# Changing a minibinder against a TfoX N-terminal domain-containing protein

The target is a TfoX N-terminal domain-containing protein from Paracoccaceae.

Target sequence: MFGGVAFLLAGNMLCGVHKNGAMYRVGQDNEGLALALDGVVPMAFTGRRMGGFVDVSPDALENDQTRAQLLQLAQGFVATLPAK

Starting binder: SPYKTALKILEDIMELYHGEFSEIDIPPSPSPKSDPETIRVNKNMTVEEVKNKFNEIVERQLKALQ

A model of the two together, with the target as the first chain:
């Protein structure tokens, strides 16, 4: 549990905010594009191959273009998921 | 603070979806499984209306932690 605020799209995790930044569920196909952004790393605490999650530093979150691209990648993936 | 960052992301989401975002979950919840504080958003709500509801929930949650 990452503590903070979670944003869901039709019941599916889209992104979340924690004290050390944010995470975005971009999906496995989009992970490479997300990781190319400065301050974006694979999510370390899943512990499992739930690929498609990235962690984003607080400094990177100040960049409006980085946030917009991460959101577009996450929306593009999460919108394909069945509603919960 | 994580809530200020969350507000920025909320604004991004509202601009992208024009109010189609259906759910906001604010952990930790006093009722972790059955009663999350949820804002149901529809196309007729403005960004400001959603932000006001979000801020009310956050203030209530922060007050409960004191």
């Amino acid at each position: 549990m990452f503590g903070g605020v979670a944003f869901l799209l039709a019941g599916n995790m889209l992104c979340g905010v924690h004290k050390n930044g944010a995470m975005y569920r971009v999906g496995q196909d989009n992970e490479g594009l997300a990781l190319a952004l400065d301050g974006v790393v694979p999510m370390a605490f899943t512990g499992r191959r739930m690929g498609g999650f990235v962690d984003v530093s607080p400094d990177a979150l100040e960049n409006d273009q980085t946030r917009a691209q991460l959101l577009q990648l996450a929306q593009g993936f999460v919108a394909t998921l069945p509603a919960k | 603070s994580p809530y200020k960052t969350a507000l920025k992301i909320l604004e991004d989401i509202m601009e992208l979806y024009h109010g189609e975002f259906s759910e906001i979950d604010i952990p930790p919840s006093p009722s972790p499984k059955s009663d999350p504080e949820t804002i149901r958003v529809n196309k007729n709500m403005t960004v400001e209306e959603v932000k006001n509801k979000f801020n009310e929930i956050v203030e209530r949650q922060l007050k409960a932690l004191q």

All structures and outcomes here are computed predictions rather than measurements, and real binding may differ.

## Aspartate 12 to threonine, isoleucine 26 to serine

Problem: Asp12, in the binder's first helix, forms a salt bridge with target Arg67, while Ile26, in its first strand, has no steady contact. Are these changes tolerated without loss of predicted affinity?

Solution: No, predicted affinity falls, and the starting design stays. The mutant cannot be placed confidently on the target. Losing the salt bridge may matter, but neither change is tested alone.

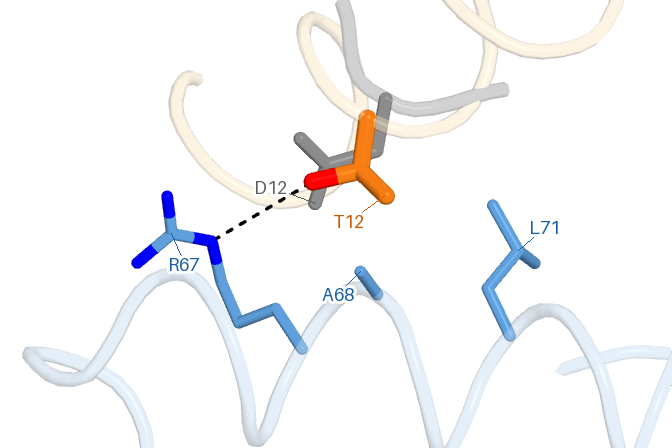
Aspartate 12 to threonine, with the old side chain gray, the new one orange, and target Arg67, Ala68 and Leu71 blue. These views use one predicted model apiece and draw its polar contacts as dashes; the text counts only contacts that most of the models share.

## Alanine 6 to valine, isoleucine 26 to aspartate

Problem: Binder Ala6, in the first helix, rests against target Val5, Phe7 and Val17; binder Ile26 has no regular partner. Briefly, what happens to predicted binding?

Solution: It is impaired, and no reliable pose emerges. Valine may crowd a snug site, or the strand may suit aspartate poorly.

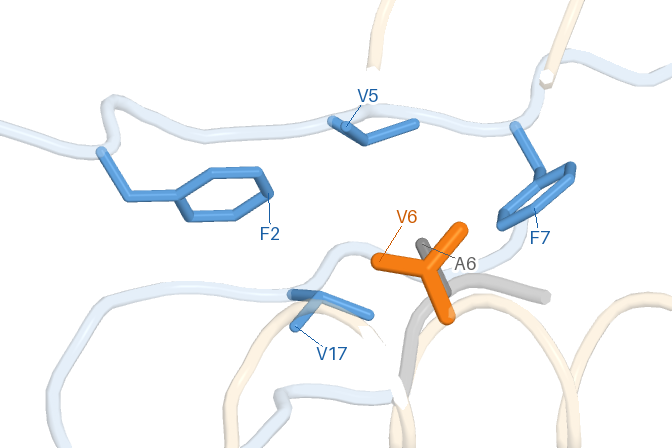
Alanine 6 to valine, beside target Phe2, Val5, Phe7 and Val17.

## Glutamate 23 to isoleucine

Problem: Binder Glu23, in the first strand, only grazes target Leu8. Is predicted binding stronger or weaker with isoleucine?

Solution: Far stronger, making this the best design so far. The pose shifts, Ile23 packs against target Phe7, and binder Ser22 and Ile24 form backbone hydrogen bonds with target Leu8 and Ala6, respectively. Removing a charge that is costly to bury probably lets the two strands pair.

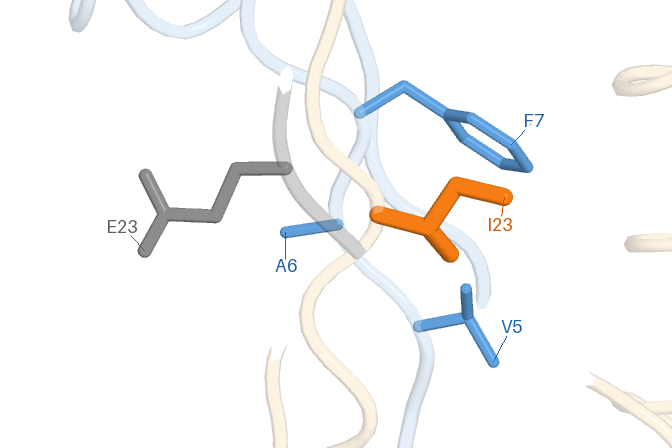
Glutamate 23 to isoleucine near target Val5, Ala6 and Phe7, with the old binder overlaid on the new pose.

## Threonine 5 to serine, isoleucine 9 to proline

Problem: In the binder's first helix, Thr5 touches target Val17 and Leu61, and Ile9 touches target Phe7. Are the changes harmful or helpful to the modelled complex?

Solution: Very harmful. Ser5 keeps target Leu61 and hydrogen-bonds to Glu62, while Pro9 meets target Val17 instead of Phe7. Proline lacks the backbone hydrogen a helix needs, making it the likelier, though unproven, cause.

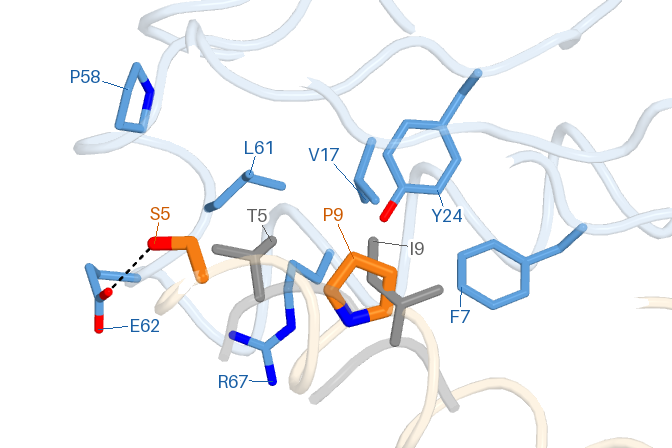
Threonine 5 to serine and isoleucine 9 to proline, near target Phe7, Val17, Leu61 and Glu62.

## Isoleucine 9 to methionine

Problem: Binder Ile9 leans on target Phe7. How should the methionine mutant rank against the best design so far in predicted binding?

Solution: About level, so isoleucine stays. Met9 keeps target Phe7 and also reaches Cys15, Gly16, Val17, Ala22 and Tyr24. The cost of ordering a flexible side chain may offset the extra packing.

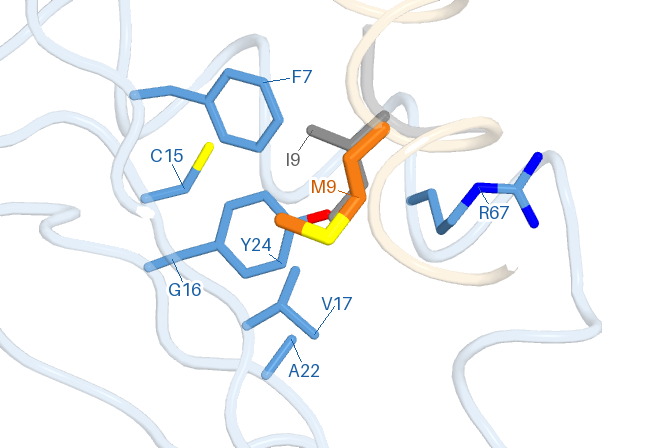
Isoleucine 9 to methionine, among target Phe7, Cys15, Val17 and Tyr24.

## Proline 27 to glutamine

Problem: Pro27, in a binder loop, brushes target Phe2 and Gly3. Is glutamine tolerated without loss of predicted affinity?

Solution: Yes, with predicted affinity about unchanged, and proline is retained. Gln27 makes a backbone hydrogen bond with target Gly4 as binder Ile26 loses its own, which suggests an even trade.

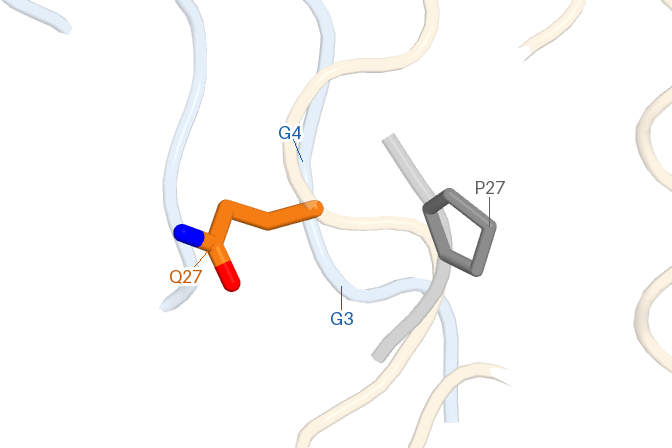
Proline 27 to glutamine near target Gly3 and Gly4, with the old binder overlaid on the new pose.

## Threonine 5 to phenylalanine, aspartate 12 to leucine

Problem: Binder Thr5 contacts target Val17 and Leu61, and binder Asp12 pairs with target Arg67. In short, how does predicted binding respond?

Solution: It weakens. Phe5 lies against target Leu61, Glu62 and Arg67, and Leu12 against target Arg67 and Leu71. Nonpolar packing may be a poor substitute for a salt bridge on this charged patch, though either change could be responsible.

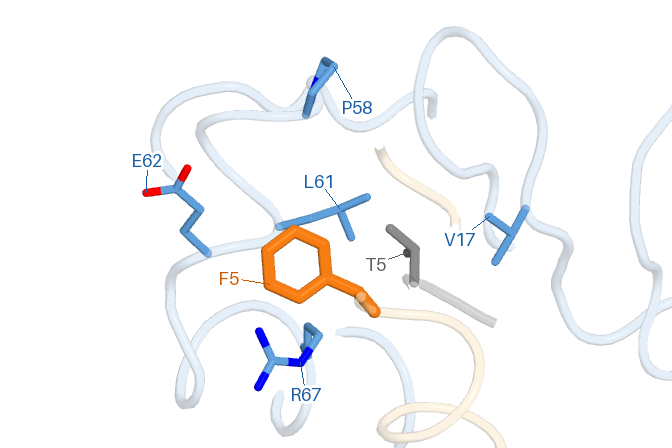
Threonine 5 to phenylalanine, near target Val17, Leu61, Glu62 and Arg67.

## Leucine 10 to phenylalanine, proline 27 to arginine

Problem: Binder Leu10, in the first helix, sits on target Phe7; binder Pro27 skims target Phe2 and Gly3. Which word fits the mutant's predicted binding, stronger or weaker?

Solution: Weaker, by a wide margin. Phe10 still meets target Phe7, and Arg27 forms a backbone hydrogen bond with target Gly4. These contacts do not explain the drop.

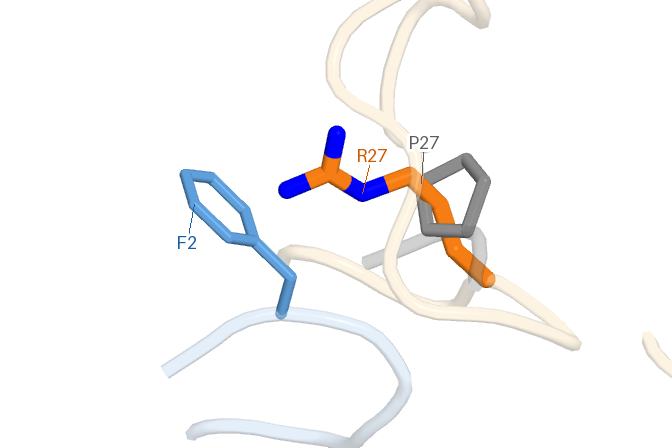
Proline 27 to arginine, beside target Phe2.

## Phenylalanine 21 to aspartate

Problem: Binder Phe21, in the first strand, packs against target Phe7. Does aspartate harm or help the modelled complex?

Solution: It harms it greatly. Asp21 finds no lasting contact and the pose shifts. Binder Ser22 loses its backbone bond to target Leu8, and binder Ile23 leaves target Phe7. The lost ring probably anchors the strand on this nonpolar surface.

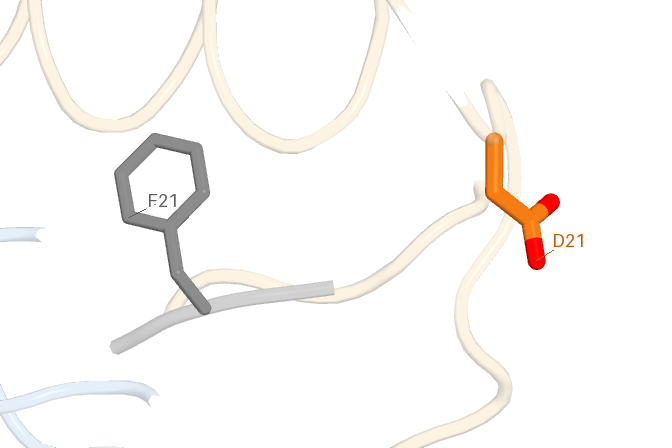
Phenylalanine 21 to aspartate, with the old binder overlaid on the new pose and no target residue close enough to draw.

## Glutamate 37 to methionine, valine 41 to isoleucine

Problem: Glu37 and Val41, in the binder's second strand, make no steady target contact. Where does the mutant rank in predicted binding?

Solution: Below the best design so far. Neither new residue engages the target, so the contacts offer no explanation.

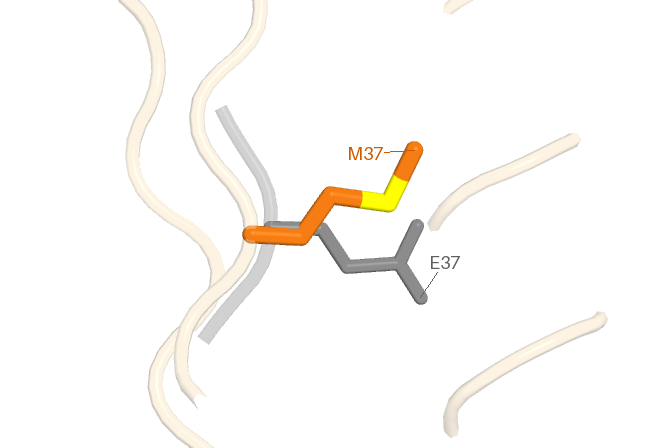
Glutamate 37 to methionine, with no target residue close enough to draw.

## Lysine 33 to serine, aspartate 35 to lysine

Problem: Lys33 and Asp35 occupy a binder loop without consistent target contacts. Can both change without loss of predicted affinity?

Solution: Yes, predicted affinity even improves, and both changes carry forward. Neither new residue holds the target, but binder Pro2 now packs against target Phe2, and binder Ile26 against target Gly3 and Gly4. The effect is presumably indirect, perhaps through loop shape.

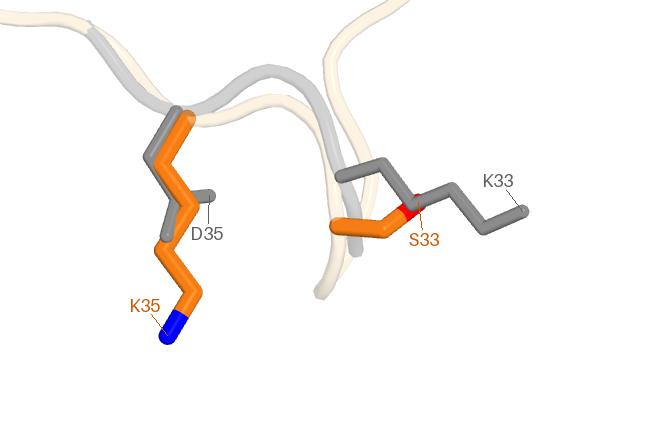
Lysine 33 to serine and aspartate 35 to lysine, with no target residue within drawing range.

## Leucine 10 to isoleucine, aspartate 25 to methionine

Problem: Binder Leu10 contacts target Phe7, while Asp25, in the binder's first strand, lightly touches target Gly4 and Val5. Briefly, what is the predicted effect on binding?

Solution: It improves, giving a new best design so far. Ile10 keeps target Phe7, Met25 grazes target Gly4, and binder Lys8 gains a salt bridge with target Glu62. A better helix fit or less charge on the strand could account for the gain.

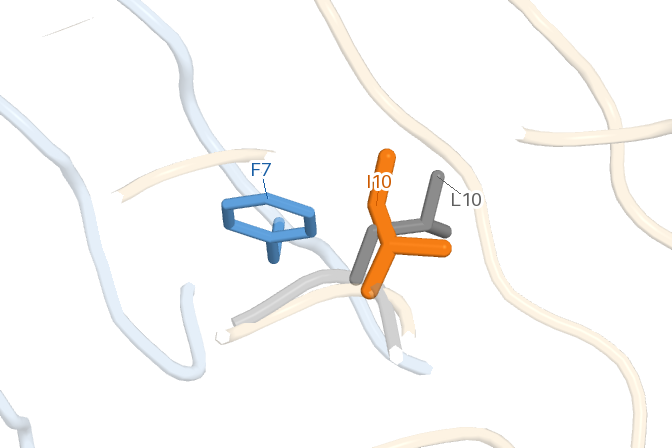
Leucine 10 to isoleucine, beside target Phe7.

## Threonine 5 to isoleucine, isoleucine 24 to lysine

Problem: Binder Thr5 touches target Val17 and Leu61. Binder Ile24 bonds to the backbone of target Ala6 and rests on Leu8. Is binding expected to be stronger or weaker?

Solution: Neither; it is about equal, and the changes are dropped. Ile5 keeps the same partners. Lys24 loses the packing but retains the backbone bond, which may be what matters there.

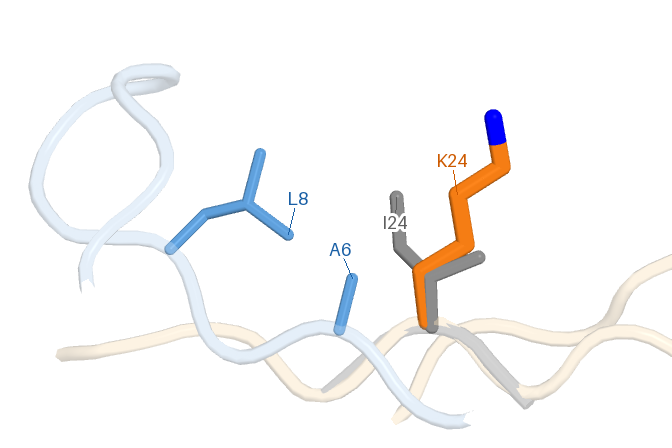
Isoleucine 24 to lysine, near target Ala6 and Leu8.

## Isoleucine 9 to phenylalanine, tyrosine 17 to phenylalanine

Problem: Binder Ile9 meets target Phe7, and Tyr17, in a binder loop, meets target Leu9 and Gln75. Are these changes harmful or helpful to the predicted complex?

Solution: Roughly neutral, and neither is kept. Phe9 adds contacts that include target Cys15, Val17 and Tyr24, while Phe17 loses target Gln75. As with methionine, extra packing at position 9 seems to add little, although the two changes could cancel.

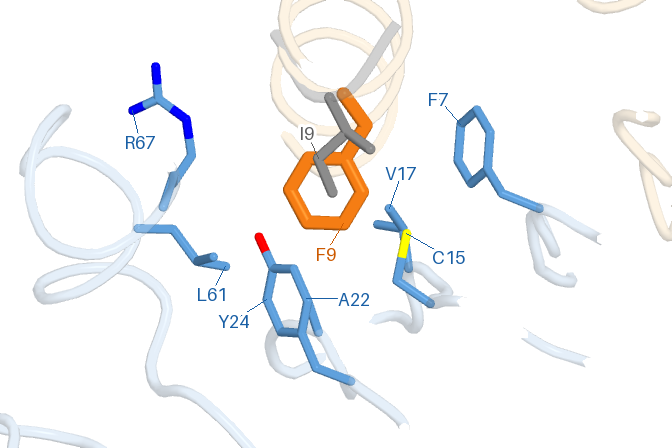
Isoleucine 9 to phenylalanine, among target Phe7, Cys15, Val17 and Tyr24.

## Isoleucine 23 to alanine

Problem: Binder Ile23 lies against target Phe7. How does the alanine mutant rank in predicted binding?

Solution: About level with the best design so far, which keeps isoleucine. Ala23 still touches target Phe7. The earlier gain here therefore probably owes more to removing glutamate than to isoleucine's bulk.

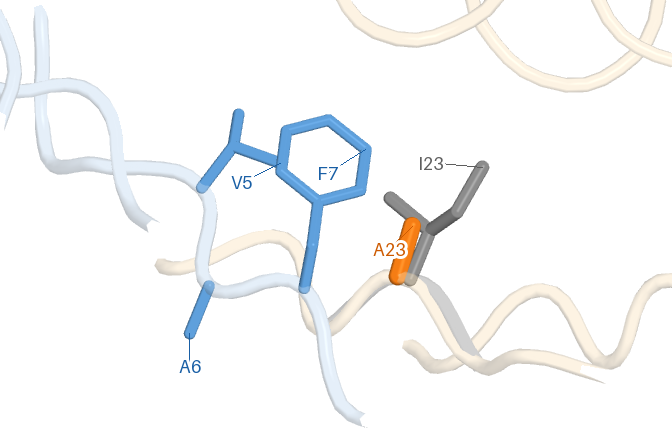
Isoleucine 23 to alanine, near target Val5, Ala6 and Phe7.

## Isoleucine 9 to lysine, aspartate 12 to isoleucine

Problem: Binder Ile9 contacts target Phe7, and binder Asp12 forms its salt bridge with target Arg67. Does predicted affinity survive these changes?

Solution: No, it falls sharply. Lys9 touches target Phe7 and Val17 and hydrogen-bonds to Tyr24, while Ile12 meets target Leu71. The salt bridges to target Arg67 and Glu62 both vanish. Their loss and a charge in nonpolar surroundings may each contribute.

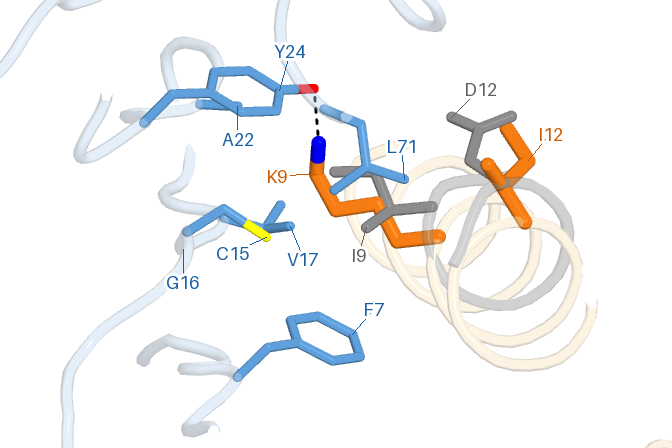
Isoleucine 9 to lysine and aspartate 12 to isoleucine, near target Phe7, Val17, Tyr24 and Leu71.

## Tyrosine 17 to histidine, serine 22 to leucine

Problem: Binder Tyr17 touches target Leu9 and Gln75, and binder Ser22 bonds to the backbone of target Leu8. In brief, what happens to predicted binding?

Solution: Essentially nothing, so neither change is kept. His17 retains target Leu9, and Leu22 preserves the backbone bond, which probably depends little on the side chain.

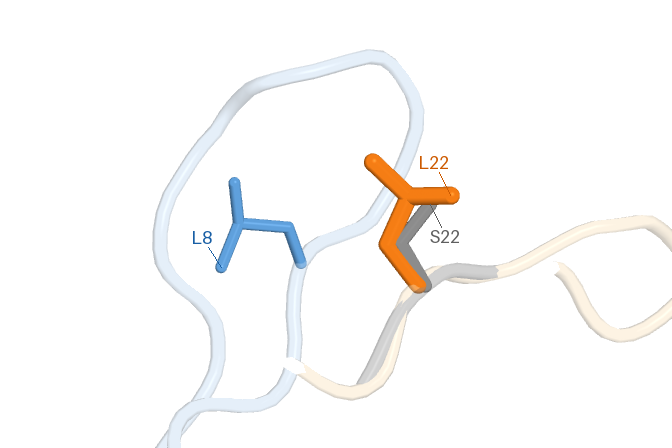
Serine 22 to leucine, beside target Leu8.

## What this target wants from a binder

The best design overall, predicted to bind far better than the start, combines leucine 10 to isoleucine, glutamate 23 to isoleucine, aspartate 25 to methionine, lysine 33 to serine and aspartate 35 to lysine. Its interface is modelled with confidence.

Final binder: SPYKTALKIIEDIMELYHGEFSIIMIPPSPSPSSKPETIRVNKNMTVEEVKNKFNEIVERQLKALQ

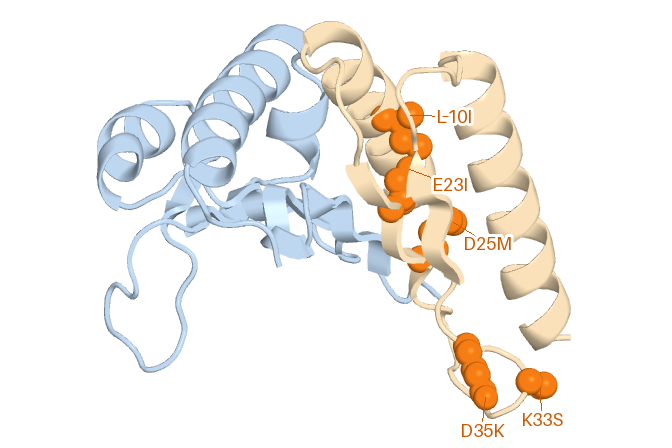
The whole final complex, with the target pale blue, the binder pale orange and side chains that differ from the start as orange spheres.

The predictions favor a nonpolar cluster around target Phe7, supplied by binder Ile9, Ile10, Ile13, Phe21 and Ile23. Position 21 strongly prefers its ring to aspartate, alanine suffices at 23, and larger nonpolar residues fit at 9 without clear benefit.

They also favor backbone pairing of binder positions 22, 24 and 26 with target Leu8, Ala6 and Gly4, with some freedom of side chain at 22 and 24. On the helix, they favor an acidic Asp12 facing target Arg67 and a basic Lys8 facing target Glu62.

The clearest thing to avoid is an acidic residue at binder position 21 or 23. Replacing Asp12, putting proline or lysine at 9, and making 26 polar also look unfavorable, though that evidence comes only from paired changes.